Q: The target is a flavin reductase like domain-containing protein from Burkholderiales.

Target sequence: MQPDLPMLSPFDRADLRRALGTFPTGVTVVTARGPDGQRLGVTANSFTSVSMDPPLVLWNLALSSPNLAAFQRCGHFAINVLAGDQAAICRQFATPSADKFDGVATLDGIEGVPLIEGAATQFECRTATSHPAGDHLILIGQIVRYRSQQASPLLFCQGRLQAYPRHPGEARTVG

Starting minibinder sequence: MSVKEMLELFREEGGYEENALFMSPEDLINILEKMKRKGASEEELEEFKKIIREILDYMERYRPSLKDEVEEVRKRLEQ

Co-folded model of the target and the binder:
């Protein structure tokens, strides 16, 4: 049986989420190819590295996600670390729509998993294991291929998306 | 996609806490204007505005750095 974790907390949910947001993160779009050949993509900022040997990463998917079942059935996924000029892609994959990939340039990766062009890094993963944890599923993947390019990453901090400057003075230059 | 389908997507992805995490307040107005251009009824528009108000309330609480943007969108929503 999946554990029945408490759905109530003594904390104000909004304030807790605000406090968690003081920890700056990058932003990813996690992509996969679903069992019917459909493209899946979801914006997430929960990506982290887990291990170097084997090379493992994780991300967390809400149990309430309409994509949960599809992601659980995928044997592969990609972590697309977004570049600073990709805030619109970040918002697009976070916004409900019939086709989240509309107008998004992709390449097919291993097992046909979509890779978002322009991303700072694409980690192509084989699903290793998953673990329910509270209101999320922890999804662990083993990196089987990756590609990086020299790109400023997209940051998410205190609820705001910002491009990371490539040089110390770059963010101060308003063009 | 039809107005009805757009409404259902927002209801089904009713983990709007997750949606509000990365959406901009301006995205919500753009969606409302798209609904208008697709011929949404006044009843459908009002239902969508209720959903948008809930999302804006979460944004204001989760993402207080966006307070000014949320307030501006609230004003535009009620015009």
């Amino acid at each position: 049986m999946q554990p029945d974790l408490p759905m109530l907390s003594p904390f104000d949910r909004a304030d807790l989420r605000r406090a968690l947001g003081t920890f700056p993160t990058g932003v990813t779009v996690v992509t996969a190819r679903g069992p019917d050949g459909q493209r899946l993509g979801v914006t997430a900022n929960s990506f982290t590295s887990v291990s170097m040997d084997p090379p493992l990463v994780l991300w967390n998917l809400a149990l309430s996600s309409p994509n949960l079942a599809a992601f659980q059935r995928c044997g592969h996924f990609a972590i697309n670390v977004l570049a600073g000029d990709q805030a619109a892609i970040c918002r697009q994959f976070a916004t409900p729509s019939a086709d989240k990939f509309d107008g998004v340039a992709t390449l097919d990766g291993i097992e046909g998993v979509p890779l978002i062009e322009g991303a700072a890094t694409q980690f192509e993963c084989r699903t290793a294991t998953s673990h329910p944890a509270g209101d999320h599923l922890i999804l662990i993947g083993q990196i089987v291929r990756y590609r990086s390019q020299q790109a400023s990453p997209l940051l998410f901090c205190q609820g705001r998306l910002q491009a990371y400057p490539r040089h110390p003075g770059e963010a101060r230059t308003v063009g | 996609m039809s107005v009805k389908e757009m409404l259902e997507l927002f209801r089904e992805e009713g983990g709007y806490e997750e949606n509000a995490l990365f959406m901009s307040p301006e995205d919500l107005i753009n969606i409302l204007e798209k609904m208008k251009r697709k011929g949404a009824s006044e009843e459908e528009l009002e239902e969508f505005k209720k959903i948008i108000r809930e999302i804006l309330d979460y944004m204001e609480r989760y993402r207080p750095s966006l307070k000014d943007e949320v307030e501006e969108v609230r004003k535009r929503l009620e015009q």

A: All structures and binding effects described here are predicted by computation, not measured.

Q: What happens with E to R at position 13 and L to E at position 66 of the binder?

A: The modelled interaction gets much weaker, with no reliable placement of the binder. Originally, binder E13 touches target P66 and P96 and forms a salt bridge with K100, while binder L66 grazes target G159 and R160. Reversing the charge near K100 may hurt, but neither mutation is tested alone.

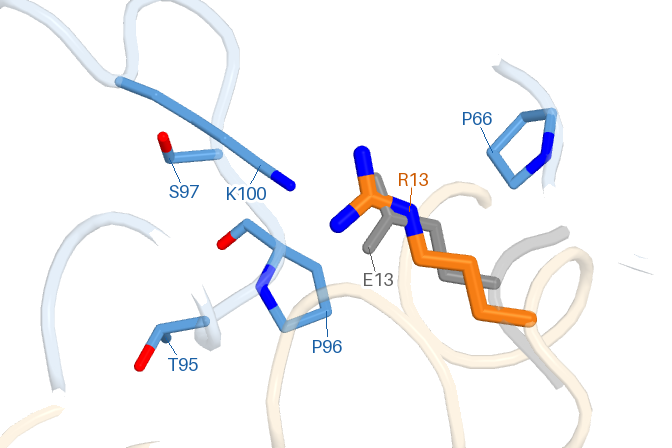
E to R at position 13, overlaid on the earlier pose near target P66, P96 and K100, with the old side chain gray, the new orange and target residues blue. These views use one predicted model apiece and draw its polar contacts as dashes; some don't hold up in repeat predictions, and the text doesn't count them.

Q: What about F to L at position 10 with R to M at position 63?

A: This variant comes out far behind in the prediction and has no dependable pose. Binder F10 normally rests on target P96, and binder R63 hydrogen-bonds to the target's G159 backbone. Leucine lacks the aromatic ring and methionine cannot donate that bond, so either loss could matter.

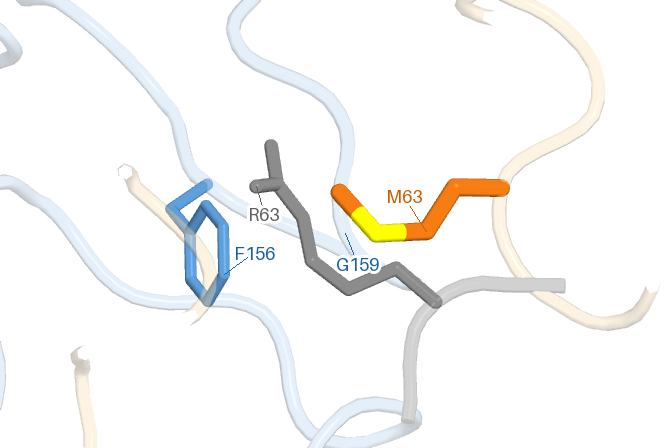
R to M at position 63, beside target F156 and G159.

Q: And F to W at position 10 with S to A at position 24?

A: The pair is predicted to be helpful and becomes the baseline. Binder W10 covers target T95 as well as P96, while position 24 still only brushes target R91. Binder L9 gains contact with target P96, though binder E13 loses its salt bridge. The broader ring plausibly suits this loop, but its effect is not isolated.

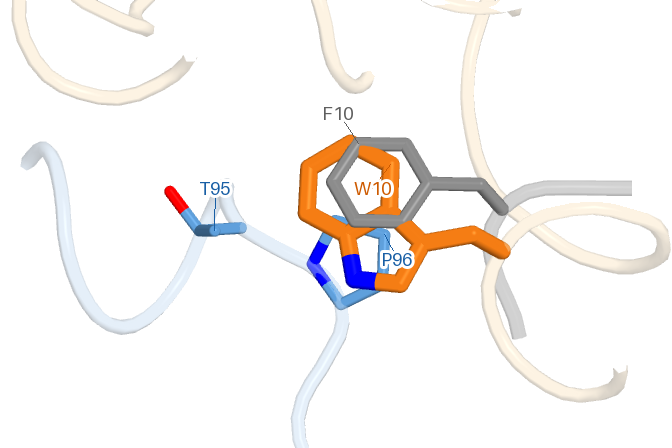
F to W at position 10, with target T95 and P96.

Q: How does N to Y at position 19 fare with L to R at position 66?

A: It is a poorer predicted binder. Binder Y19 lies against target P96, which asparagine hardly reaches. Binder R66 keeps leucine's contact with target R160 and bonds to the G175 backbone, but brings positive charges together. That repulsion, or the lost bond from binder S65 to target Q158, may outweigh the gains.

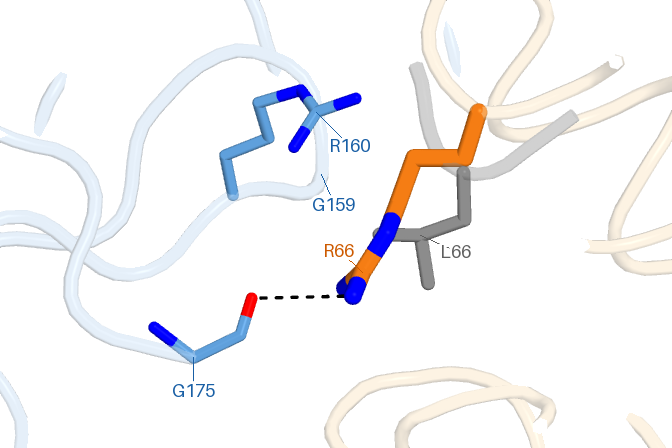
L to R at position 66, near target G159, R160 and G175.

Q: What comes of L to S at position 9, W to M at position 10 and D to Y at position 27?

A: Together they are predicted to be very harmful, leaving the pose uncertain. In the baseline, binder L9 and W10 cover target T95 to S97, and binder D27 pairs with target R91. Giving up both hydrophobic bulk and that charge is a likely cause.

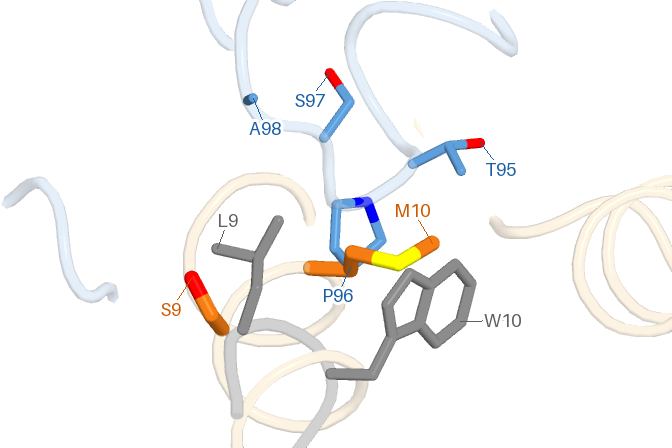
L to S at position 9 and W to M at position 10, overlaid on the earlier pose by target T95 to A98.

Q: What does R to H at position 63 do alone?

A: The modelled interaction gets weaker. Histidine still touches target G159 but loses the hydrogen bond to its backbone, suggesting that arginine's long reach to that backbone matters.

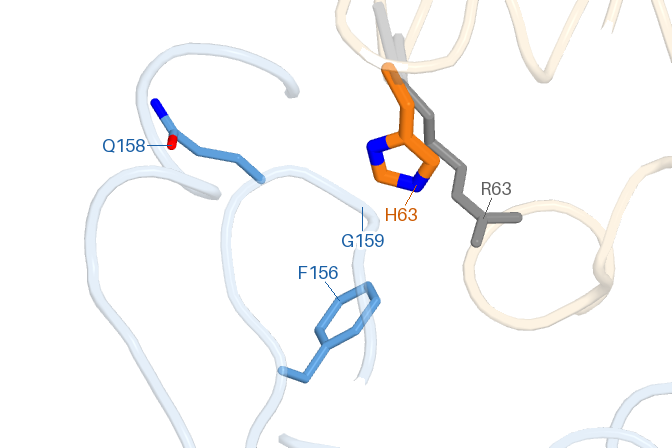
R to H at position 63, with target F156, Q158 and G159.

Q: How about L to E at position 9, W to Y at position 10 and D to E at position 27?

A: This is a far poorer predicted binder, without a trustworthy pose. The mutations put a charge where leucine meets target P96 and S97, shrink the ring over target T95 and P96, and lengthen the acid paired with target R91. Any of these could contribute.

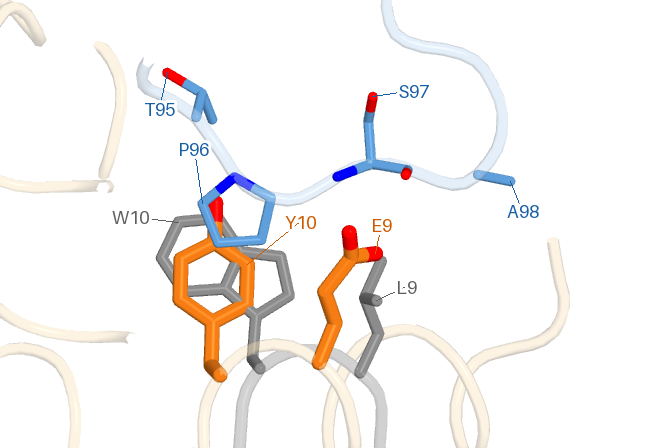
L to E at position 9 and W to Y at position 10, overlaid on the earlier pose by target T95 to A98.

Q: And E to F at position 18 with F to L at position 22?

A: The variant falls far behind in the prediction, and no convincing complex emerges. Binder E18 ordinarily touches target A62, while binder F22 nestles among target T43, A44, N45, C90, A94 and F156. Leucine may underfill that pocket, though the new ring at position 18 could also interfere.

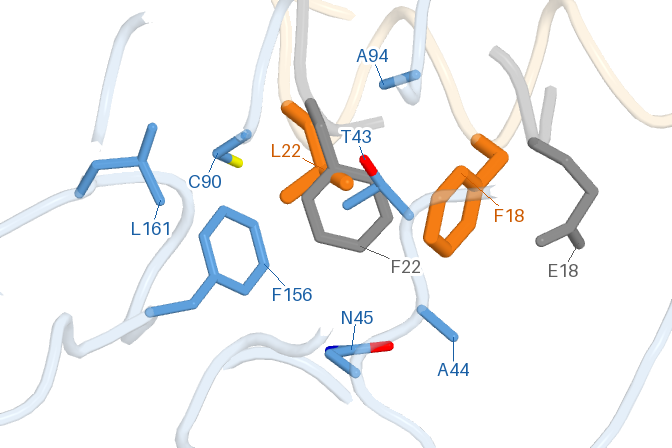
F to L at position 22 and E to F at position 18, with target T43, N45, C90 and F156.

Q: What is the effect of W to Y at position 10 with S to E at position 65?

A: The pair is predicted to be harmful. Binder Y10 stays on target P96 but no longer covers T95. Binder E65 keeps its backbone bond to target R160, yet merely touches Q158, where serine makes a hydrogen bond. Either loss could explain the decline.

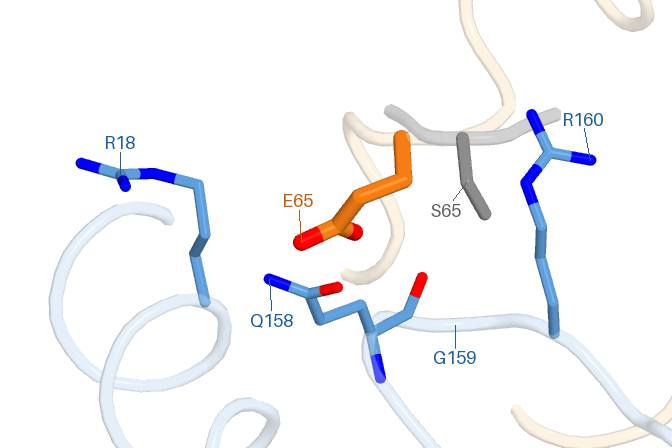
S to E at position 65, near target R18, Q158 and R160.

Q: What follows from L to K at position 21 with F to Q at position 22?

A: The modelled interaction gets much weaker. Binder K21 trades leucine's contact with target F156 for a hydrogen bond to N45, and sits near the like-charged target R17. Of the pocket contacts, binder Q22 retains only target F156. This patch appears to prefer hydrophobic side chains.

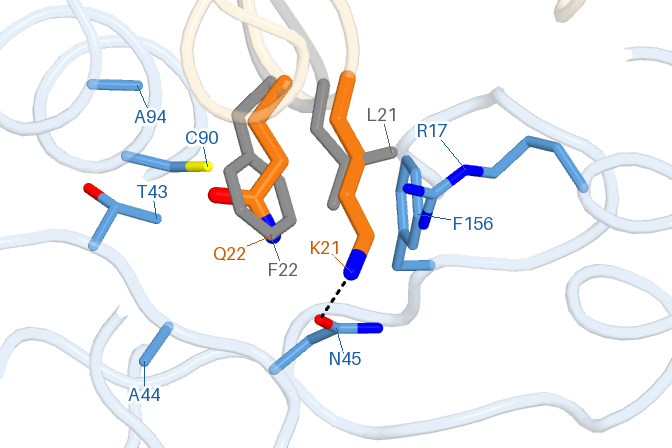
F to Q at position 22 and L to K at position 21, with target R17, N45, C90 and F156.

Q: What about E to D at position 17, A to V at position 20 and R to Q at position 61?

A: This variant comes out ahead in the prediction, and all three mutations join the baseline. Binder D17 keeps the salt bridges to target R13 and R17 and now also lies against R17. Binder Q61 swaps contact with target A14 for a bond from its own backbone to target R18. Position 20 makes no lasting target contact either way, while binder Y16 gains a bond to the target's S64 backbone. A snugger acid and less positive charge near these arginines may help, but the credit cannot be divided.

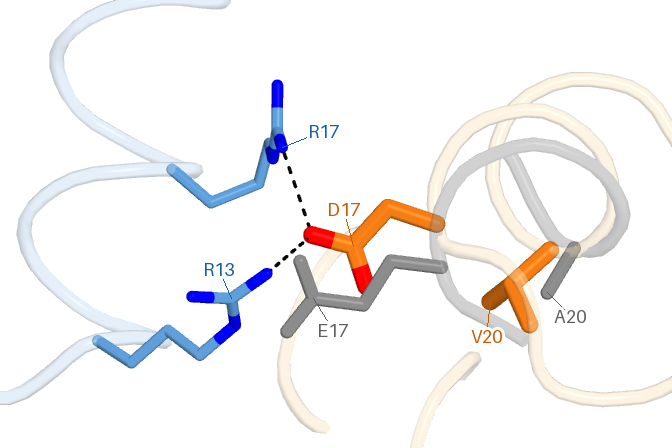
E to D at position 17 and A to V at position 20, with target R13 and R17.

Q: And E to D at position 13?

A: It is a much poorer predicted binder. The shorter acid still touches target P66 and P96, so its own contacts do not explain the drop. Binder Y16, however, loses both its bond to target S64 and its contact with P66, which suggests an indirect effect.

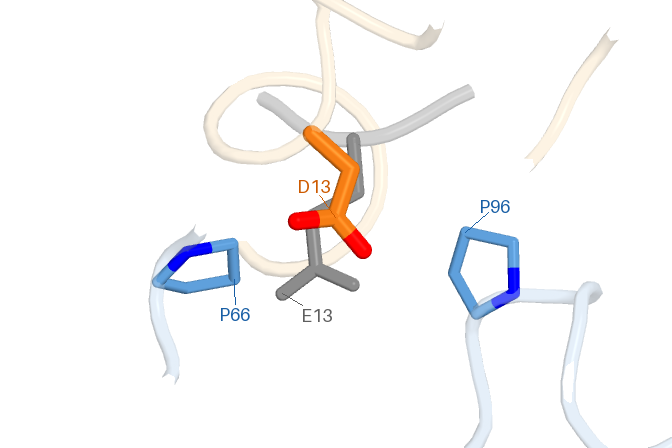
E to D at position 13, beside target P66 and P96.

Q: How do D to E at position 27 and L to N at position 66 fare?

A: They are predicted to be very harmful. Binder E27 touches target T95 instead of pairing with R91, and binder N66 only skims target R160, which leucine rests against. Binder D17 also loses both salt bridges, and binder E18 its bond to target H136. Acid length may matter at position 27, though the two mutations are not separated.

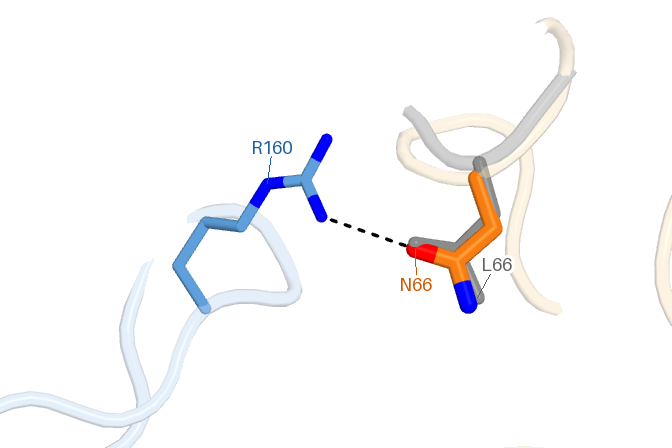
L to N at position 66 near target R160, with the old binder overlaid on the new pose.

Q: What happens with D to W at position 17 and A to R at position 24?

A: The modelled interaction weakens sharply. Binder W17 touches target R17 and bonds to H136, but gives up both salt bridges. Binder R24 presses against the like-charged target R91, which alanine only brushes, and binder D27 loses its bridge to that residue. The added contacts probably cannot repay the lost charge pairs.

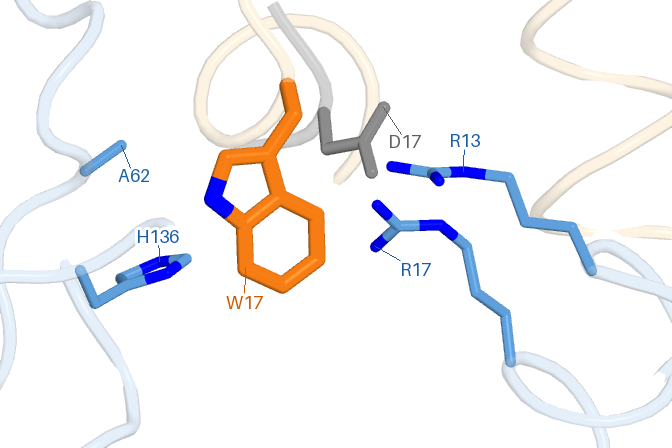
D to W at position 17, with target R13, R17 and H136.

Q: And Q to M at position 61?

A: It is predicted to be harmless, with about the same result, so the baseline keeps glutamine. Methionine adds contact with target A14 and retains the bond to R18. That bond uses the binder's backbone, which may explain the tolerance.

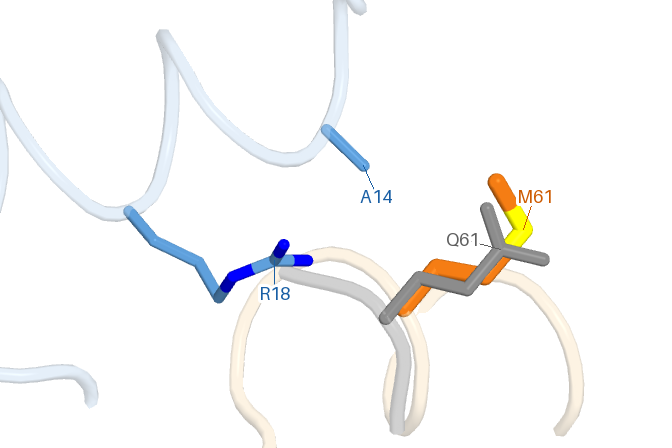
Q to M at position 61, beside target A14 and R18.

Q: What does Y to L at position 58 do?

A: The modelled interaction gets stronger, and this variant becomes the baseline. Neither side chain at this site in the binder's fourth helix touches the target consistently, so direct contacts do not explain the gain. A change in the binder's own packing is one possibility.

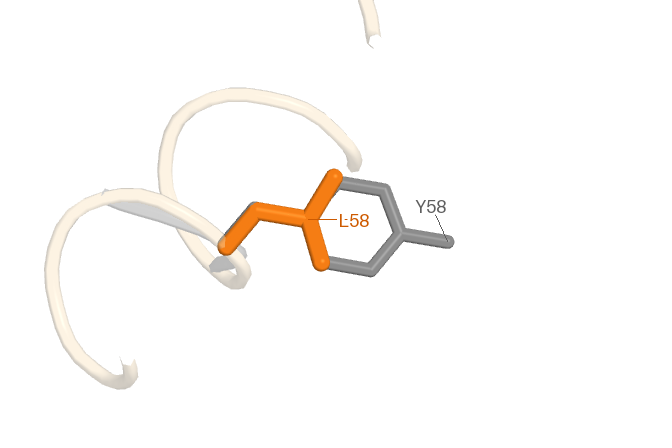
Y to L at position 58, with no target residue near enough to draw.

Q: How about L to E at position 9 with D to E at position 17?

A: The variant comes out far behind in the prediction. Binder E9 keeps target S97 and bonds to the A98 backbone, but leaves P96, while binder E17 retains both salt bridges. Binder W10 and Y16 lose their bonds to the target backbone, and binder L21 leaves target F156. Either mutation may disturb the wider fit.

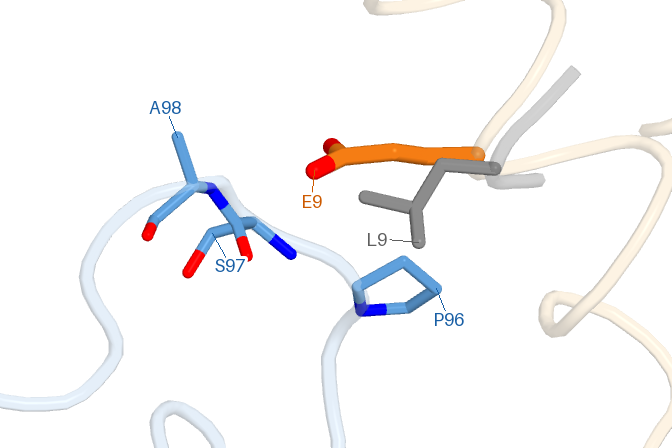
L to E at position 9, with target P96, S97 and A98.

Q: And D to H at position 17?

A: It is a poorer predicted binder. Histidine forms neither salt bridge and only grazes target R17 and S64. Binder Y16 and F22 pick up some packing, but the same W10, Y16 and L21 interactions disappear again. The target's arginines seem to favor a negative charge here.

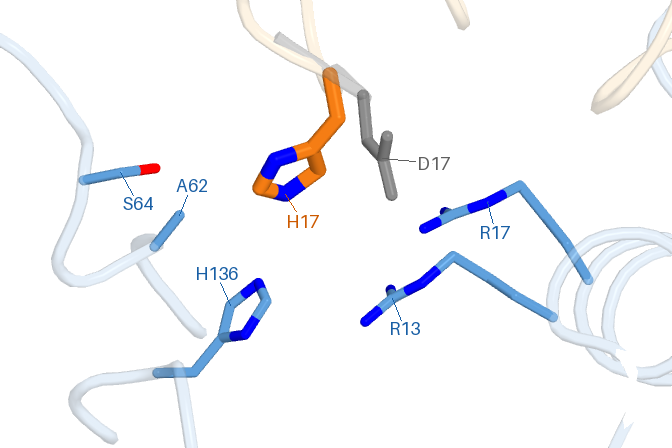
D to H at position 17, near target R13, R17, S64 and H136.

Q: Which design is best overall?

A: The baseline carrying W10, D17, V20, A24, L58 and Q61 is a far better predicted binder than the starting design, and its interface is modelled with confidence.

Final sequence: MSVKEMLELWREEGGYDENVLFMAPEDLINILEKMKRKGASEEELEEFKKIIREILDLMEQYRPSLKDEVEEVRKRLEQ

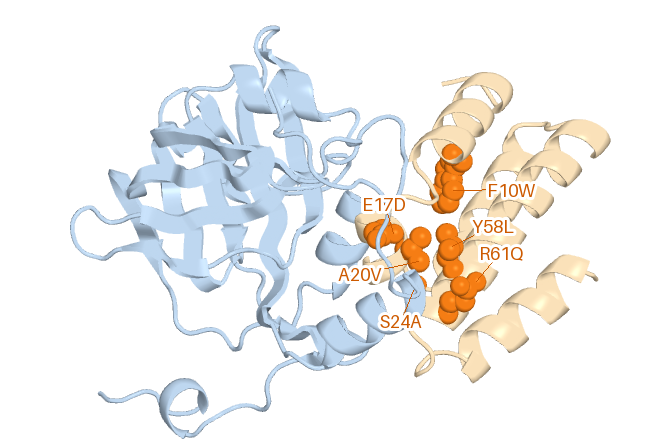
The whole final complex, with the target pale blue, the binder pale orange and side chains that differ from the start as orange spheres.

Q: What does this target want from a binder?

A: The predictions favor hydrophobic cover in two places: binder L9 and a broad ring, W10, on the target loop around P96, and binder L21 and F22 around target F156. They also favor acids facing the target's arginines, with binder D17 at R13 and R17, and binder D27 at R91. Along target Q158 to R160, they favor hydrogen bonds from binder R63 and S65, with binder L66 packed alongside. Glutamate is preferred to aspartate at binder position 13, leucine to tyrosine at 58, and position 61 accepts glutamine or methionine.

They argue against smaller or polar residues on the hydrophobic patches, added positive charge beside the target's arginines, and treating aspartate and glutamate as interchangeable. The evidence is clearest at binder positions 13, 17, 58, 61 and 63, where single mutations isolate the effect; the rest is inferred from combined changes.